A tyrosine on a loop late in the target's chain stands out at this site: nonpolar and polar binder side chains both gather around it. The target is the Antitoxin SocA-like Panacea domain-containing protein from Flavobacteriaceae. Every structure and every outcome here is computed; nothing has been measured in a laboratory.

Target sequence: MDIQIDIFKHIVFELKEWYKEYHGIADAQFNEENDFSILKLIKLQFFVSAINSEKNTILLDNYEFFAMPYGPVETTTYAYVRNNNDLINFEISNFKIKFDSNRLLPNIDEDLLVEVKNSIHILKQKEPRLIVADAGTLVDLSHKWNCWKKNYAIARAQSKYSSVIPDNEIINDIKIINIDLA

The binder is a 71-residue minibinder built from three helices.

Starting binder sequence: MDEFDLVNEDMIEFLKQLKDDHLKKLYNFIRGDLIEMRDGTTNPERKKKFEEQIEKLERVYKEIMEERAKQ

This is the structural model for those sequences.
Amino acid sequence: MDIQIDIFKHIVFELKEWYKEYHGIADAQFNEENDFSILKLIKLQFFVSAINSEKNTILLDNYEFFAMPYGPVETTTYAYVRNNNDLINFEISNFKIKFDSNRLLPNIDEDLLVEVKNSIHILKQKEPRLIVADAGTLVDLSHKWNCWKKNYAIARAQSKYSSVIPDNEIINDIKIINIDLA
Amino acid sequence: MDEFDLVNEDMIEFLKQLKDDHLKKLYNFIRGDLIEMRDGTTNPERKKKFEEQIEKLERVYKEIMEERAKQ
Repeated sequence: MDIQIDIFKHIVFELKEWYKEYHGIADAQFNEENDFSILKLIKLQFFVSAINSEKNTILLDNYEFFAMPYGPVETTTYAYVRNNNDLINFEISNFKIKFDSNRLLPNIDEDLLVEVKNSIHILKQKEPRLIVADAGTLVDLSHKWNCWKKNYAIARAQSKYSSVIPDNEIINDIKIINIDLA
Repeated sequence: MDEFDLVNEDMIEFLKQLKDDHLKKLYNFIRGDLIEMRDGTTNPERKKKFEEQIEKLERVYKEIMEERAKQ
């Protein structure tokens, strides 16, 4: 199993806990009512990976984001999710996920686990509404980032679908997560 | 990836995940990009390929909106 996918499963778990906290609901109700589409999760993965990257790059060090028409995408994660509907802990679809509490999360390095939790804590403090934003709002928000704008323009100039976003451009970007700016 | 498969299955599936207002917004954004690429090349083979991608995108958008109108 790729380390990118193991980290992603922890990100999705912590996002689920955030969504539950926001709505005051339990796992059964989360499974019935969530809007965790593949697109929404991939956008949130970017924000989680980027928000604290000036202080700690460990998440970005494990990821490679590409500028696509619908915002930054970690291509290893996306390729896996599109080809594997039954992730060990989650069933992912175009519209929602189903969490299975009987399945264990993969082991990841403690430094990675701590940073996933820390990054989500920072997002929660800065923009609590992010977890309930729809996928379109998250795409629009990601389009405001200069690292995406620059590298999508490079892809367009070459008539390509996408181009890589260098980690340092994400690190040095203004971290735009306020959904009023979408 | 081949530059002429811009309106691919992944893009189509992501468009289907958007509500009507964001779908229209992203559709117009992508369509505008394709038009600009079509108009920016002097190679007639490339122009034709971009035109085909524009037509594909327009057909996809129409099909999505027609399906939503049934619901």

The tyrosine is the target's Tyr161, touched at the start by the binder's Leu6, Asn8 and Met11. Each mutant below is compared with the template, the best design so far. A mutant that does better becomes the new template; otherwise the template stays.

Q: If the binder carries F14W + K19L + K25S, does its predicted binding to the target get stronger?

A: No, it is predicted to weaken, and by a wide margin, so the template stays. In the template, Phe14 on helix 1 sits against the target's Ile38, Leu39, Ile42, Tyr70 and Tyr78, while Lys19 and Lys25 pair with the target's Asp134 and Asp140. The mutant has no reliable predicted placement. Losing two positive charges opposite two acids probably hurts, but the three substitutions cannot be told apart here.

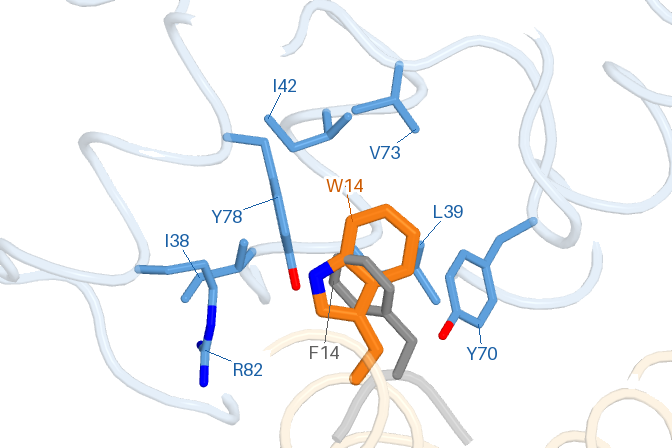
Close-up of F14W, with the old side chain gray, the new one orange and the target's residues blue, among them Ile38, Leu39, Tyr70 and Tyr78. Only one of the repeated predictions is pictured each time, with dashes for its possible hydrogen bonds; the text counts only contacts that most of the models share.

Q: True or false: K25A + F29Y + E36G boosts the binder's predicted affinity for the target.

A: False; predicted affinity goes down, and the template is kept. All three residues lie on helix 2. Lys25 pairs with the target's Asp140, Glu36 pairs with its Arg156, and Phe29 rests on its Trp148 and Tyr152. The mutant's pose is not trustworthy. Alanine and glycine carry no charge, so two ionic pairs are given up, a likely cost; the part played by tyrosine at 29 stays unclear.

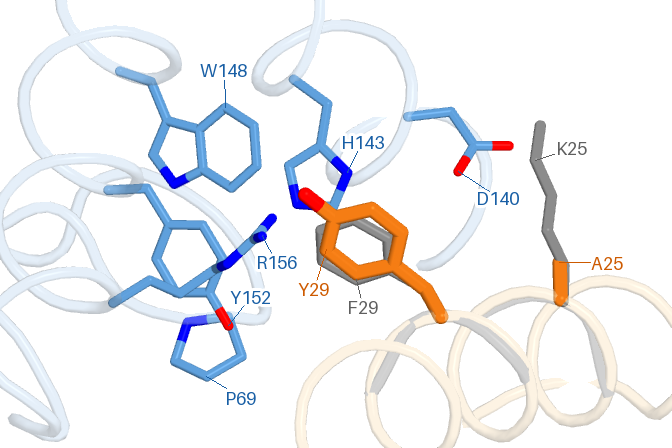
Close-up of F29Y and K25A, laid onto the earlier design's pose, with the target's Asp140, His143, Trp148, Tyr152 and Arg156 among the residues drawn.

Q: Weaker or stronger, by prediction: the binder with F14W?

A: Weaker, so the template is unchanged. This substitution is now alone. Phe14 fills a patch made by the target's Ile38, Leu39, Ile42, Tyr70 and Tyr78; Trp14 keeps no lasting contact with the target, and Lys25 loses its pairing with Asp140. Tryptophan is also aromatic but bulkier, so size is the likelier problem.

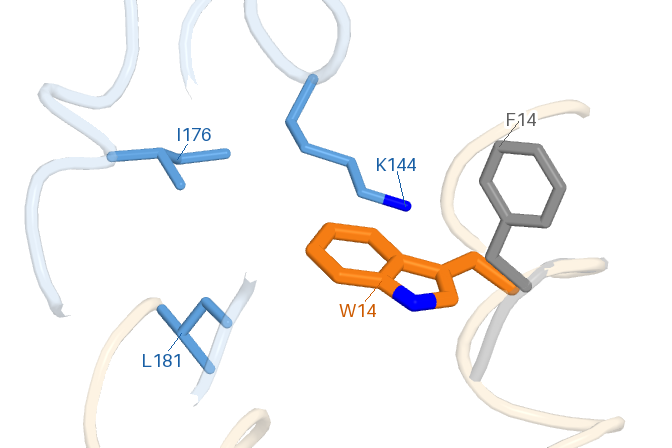
Close-up of F14W, with the old binder laid onto the new pose and the target's Lys144, Ile176 and Leu181 drawn.

Q: Is the predicted effect of F29D on affinity positive, negative, or null?

A: Negative, and the template stands. In the middle of helix 2, Phe29 lies against two aromatic residues of the target, Trp148 and Tyr152. With aspartate there, the model finds no dependable pose. A small charged side chain is probably a poor partner for that aromatic surface.

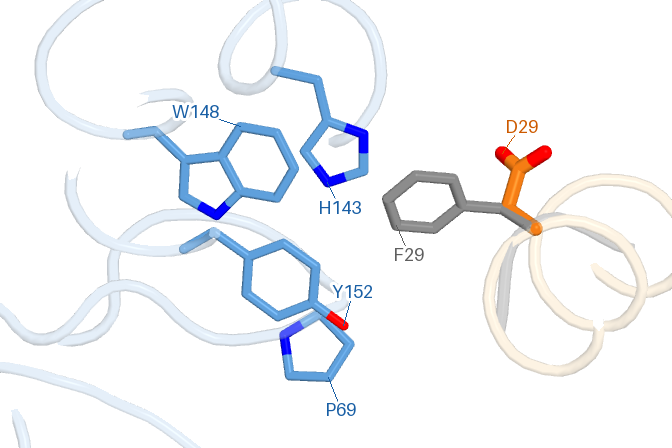
Close-up of F29D, with the target's Pro69, His143, Trp148 and Tyr152 drawn.

Q: Does K25Y make this binder stickier to the target, as modelled?

A: No, it is predicted to be less sticky, and the template remains. Lys25, on helix 2, both touches the target's Asp140 and pairs with its charge. Tyr25 comes without a credible pose. Tyrosine is large and can hydrogen-bond, but it has no positive charge to offer the acid, which is the probable loss.

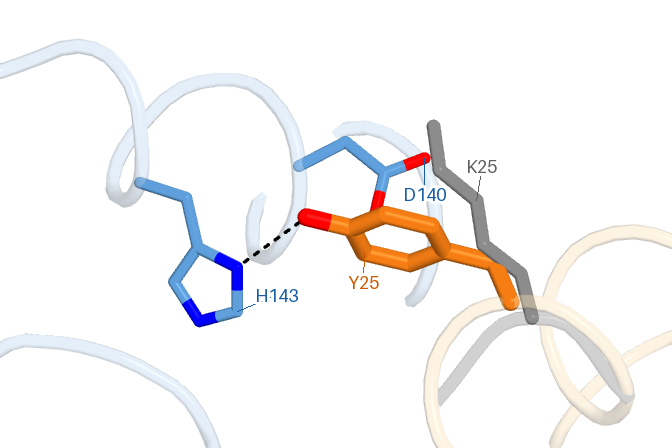
Close-up of K25Y, with the target's Asp140 and His143 drawn.

Q: Verdict on D10M + L18F, by prediction?

A: Beneficial; this mutant becomes the new template. On helix 1, Asp10 hydrogen-bonds to the target's Tyr78, whereas Met10 reaches Met68, Val73 and Tyr78. In the loop after that helix, Leu18 touches Leu39 and Ala135, whereas Phe18 covers Leu39, Tyr70 and Gly136. Glu3 also gains a hydrogen bond to Ser162. More nonpolar contact is a plausible reason, though the pair is not separated.

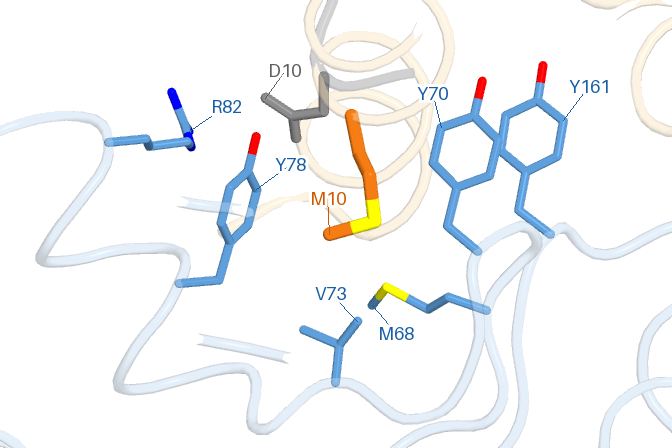
Close-up of D10M, with the target's Met68, Tyr70, Val73, Tyr78, Arg82 and Tyr161 drawn.

Q: If the binder carries L26I + L34F + Q53L, does its predicted binding to the target get stronger?

A: No, it is predicted to weaken, so the template holds. On helix 2, Leu26 touches the target's Val139, while Ile26 touches Tyr70 instead. Residue 34 stays on Tyr161 as phenylalanine, and on helix 3 Leu53 gains a contact with Tyr161 that Gln53 hardly makes. The contacts do not explain the drop, and no single substitution can be blamed.

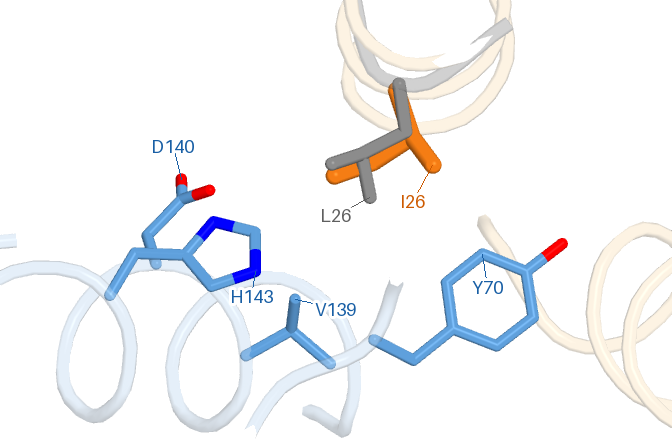
Close-up of L26I, with the target's Tyr70, Val139, Asp140 and His143 drawn.

Q: True or false: V7M boosts the binder's predicted affinity for the target.

A: False; predicted affinity stays about level, and the template is retained. Val7 on helix 1 touches the target's Met68, Pro69 and Tyr161. Met7 keeps the last two and drops Met68. Nearby, Glu3 trades its hydrogen bond with Ser162 for contact with Tyr161. Both side chains are nonpolar, which may be why so little changes.

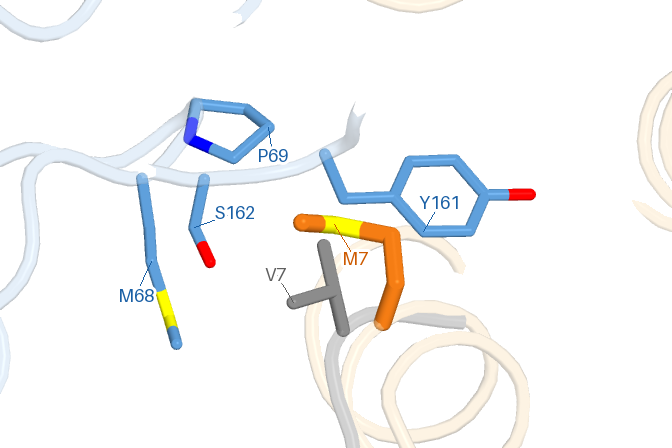
Close-up of V7M, with the target's Met68, Pro69, Tyr161 and Ser162 drawn.

Q: Weaker or stronger, by prediction: the binder with V7Y + H22N + F29S?

A: Weaker, by a large step; the template is not replaced. Val7 sits by the target's Met68, Pro69 and Tyr161. His22 lies on Gly136 and hydrogen-bonds to Asp140, and Phe29 covers His143, Trp148 and Tyr152. The mutant's pose cannot be relied on. Serine is too small and polar to replace phenylalanine's aromatic surface, a likely factor, but the shares of the three are unknown.

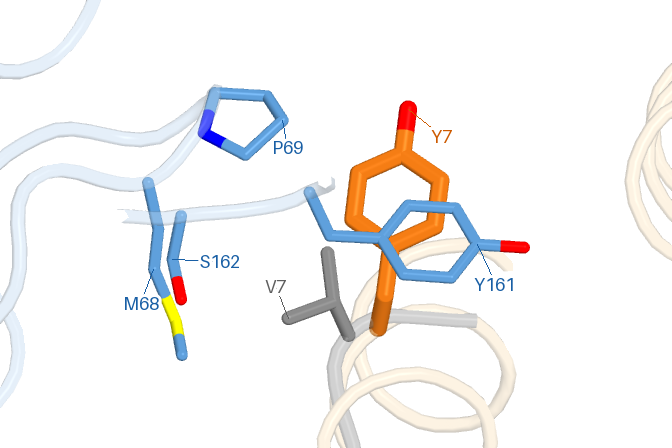
Close-up of V7Y, with the target's Met68, Pro69, Tyr161 and Ser162 drawn.

Q: Is the predicted effect of L26F on affinity positive, negative, or null?

A: Positive, and the mutant becomes the template. Leu26 touches only the target's Val139; Phe26 keeps that contact and adds Tyr70 and Gly136. Phe18 also reaches Val139, while Phe29 loses Trp148 and Asp33 loses its packing against Tyr152. The larger aromatic side chain probably covers more of this nonpolar patch, and here it is the only substitution.

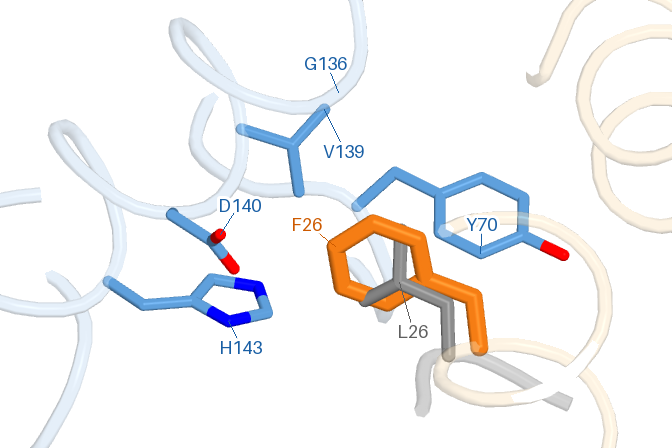
Close-up of L26F, with the target's Tyr70, Gly136, Val139, Asp140 and His143 drawn.

Q: Does M10I + K19H + M37L make this binder stickier to the target, as modelled?

A: No, it is predicted to be far less sticky, so the template stays put. Met10 touches the target's Met68, Val73 and Tyr78, Lys19 lies against Asp134, and Met37 on helix 2 meets Ser159 and Tyr161. None of the replacements has a firm predicted position. Histidine is a weaker source of positive charge near Asp134, which may contribute, but the trio cannot be untangled.

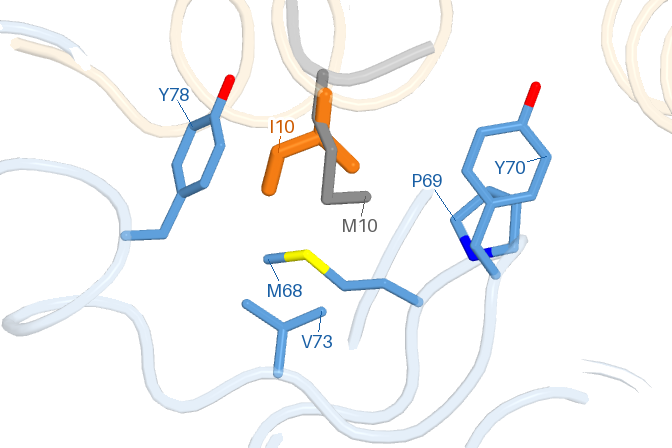
Close-up of M10I, with the target's Met68, Pro69, Tyr70, Val73 and Tyr78 drawn.

Q: Verdict on K25L, by prediction?

A: Detrimental, strongly so; the template is kept. Lys25 holds an ionic pair with the target's Asp140. Leu25 makes no lasting contact with the target, and the whole binder is placed differently. Leucine is nonpolar and cannot answer the acid's charge, the likely reason here as with tyrosine.

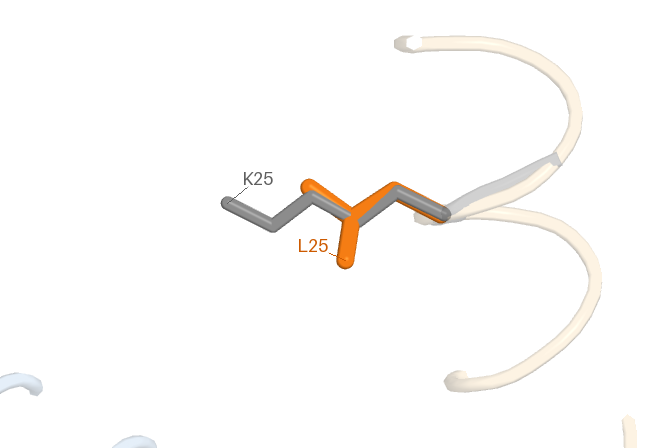
Close-up of K25L, with the old binder laid onto the new pose and no target residue close enough to be drawn.

Q: If the binder carries E13D + D33M + G40E, does its predicted binding to the target get stronger?

A: Yes, it is predicted to get stronger, and this is the new template. On helix 2, Asp33 hydrogen-bonds to the target's Tyr152 and pairs with Arg156; Met33 gives that up but touches Pro69, Arg156 and Tyr161. Asp13 makes no steady contact, and Glu40 only grazes Arg156 and Ser159. Methionine's nonpolar surface may suit Pro69 and Tyr161, though the three substitutions arrive together.

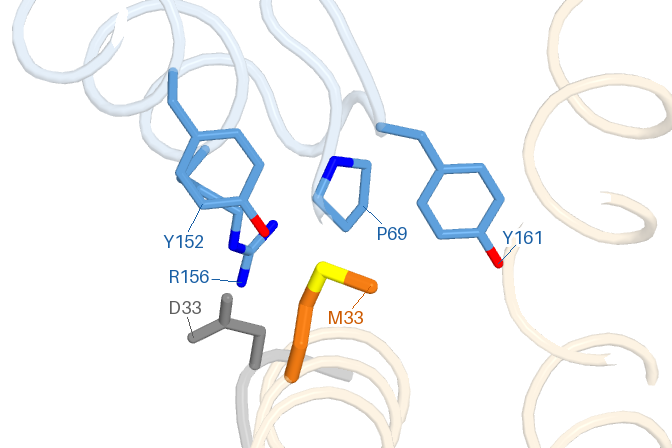
Close-up of D33M, with the target's Pro69, Tyr152, Arg156 and Tyr161 drawn.

Q: True or false: F18S boosts the binder's predicted affinity for the target.

A: False; predicted affinity goes down, and the template carries on. Phe18 covers the target's Leu39, Tyr70 and Gly136, while Ser18 merely brushes Tyr70. New hydrogen bonds from Asp13 to Tyr78 and from the backbone of Leu15 to Tyr70 do not rescue it. Serine is probably too small and polar for this nonpolar patch.

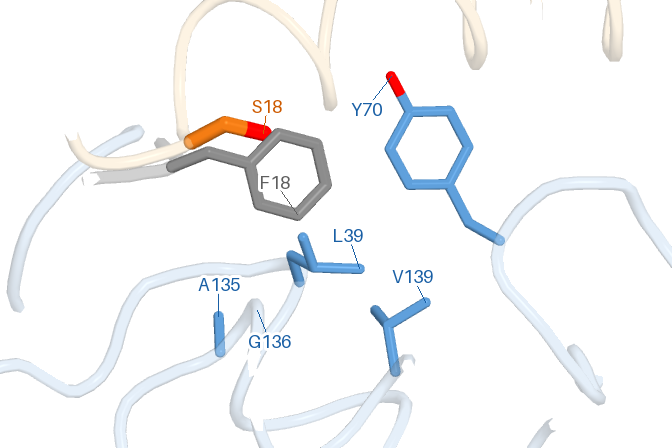
Close-up of F18S, with the target's Leu39, Tyr70, Ala135, Gly136 and Val139 drawn.

Q: Weaker or stronger, by prediction: the binder with I30V?

A: Stronger, and the mutant becomes the template. On helix 2, Ile30 touches the target's Pro69 and Tyr70; the smaller Val30 keeps only Tyr70. Elsewhere Phe18 regains Val139, His22 gains a hydrogen bond to Asp134 and Phe29 reaches His143, while Met10 loses Tyr70 and Met11 loses Pro69. With contacts both won and lost, the cause stays open.

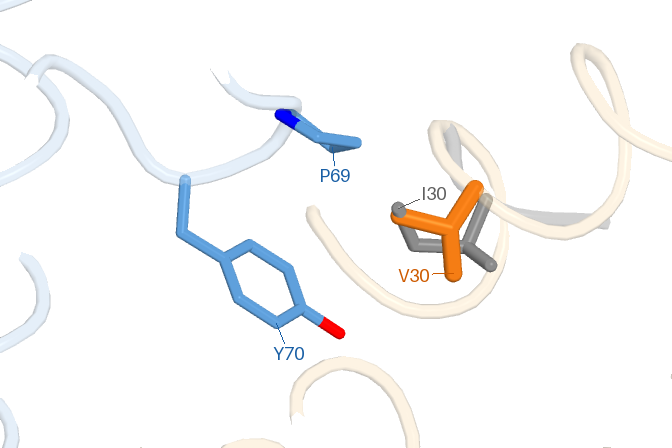
Close-up of I30V, with the target's Pro69 and Tyr70 drawn.

This last template is the best design overall, predicted to bind far better than the start. It carries D10M + E13D + L18F + L26F + I30V + D33M + G40E.

Final binder sequence: MDEFDLVNEMMIDFLKQFKDDHLKKFYNFVRGMLIEMRDETTNPERKKKFEEQIEKLERVYKEIMEERAKQ

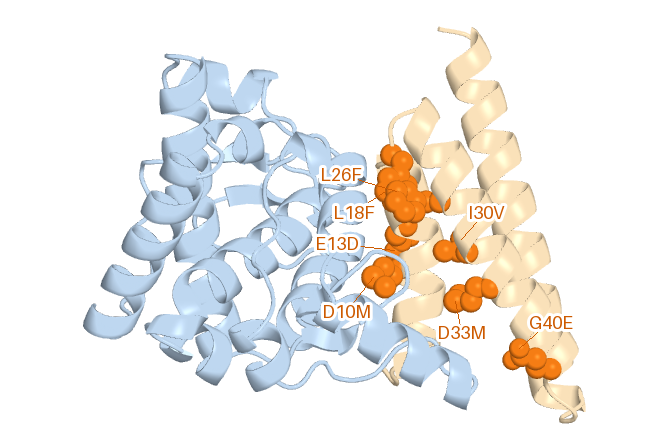
The whole final complex, with the target pale blue, the binder pale orange and the side chains that differ from the start shown as orange spheres.

Q: What does this target want from a binder, as far as the predictions go?

A: They favor aromatic side chains over its nonpolar patches and a positive charge opposite its acids. Phenylalanine suits position 14, beside Ile38, Leu39, Tyr70 and Tyr78; tryptophan there fares worse even alone. Phenylalanine also suits 26, where it beats leucine on its own, and 18, where serine loses.

Position 25 needs lysine facing Asp140: tyrosine and leucine each fail alone, and alanine and serine fail in company. Position 29 favors phenylalanine near His143 and Tyr152. Aspartate fails there by itself, while the cases against tyrosine and serine are less certain because other substitutions come with them.

Around Tyr161 and Pro69, nonpolar side chains fit: valine or methionine at 7, and probably methionine at 33. Methionine at 10, near Met68, Val73 and Tyr78, also looks favorable, but neither methionine is tested alone. At 30, valine is preferred to isoleucine for reasons the contacts leave unclear. What to avoid is an uncharged residue at 25, a charged one at 29, a small polar one at 18 and extra bulk at 14.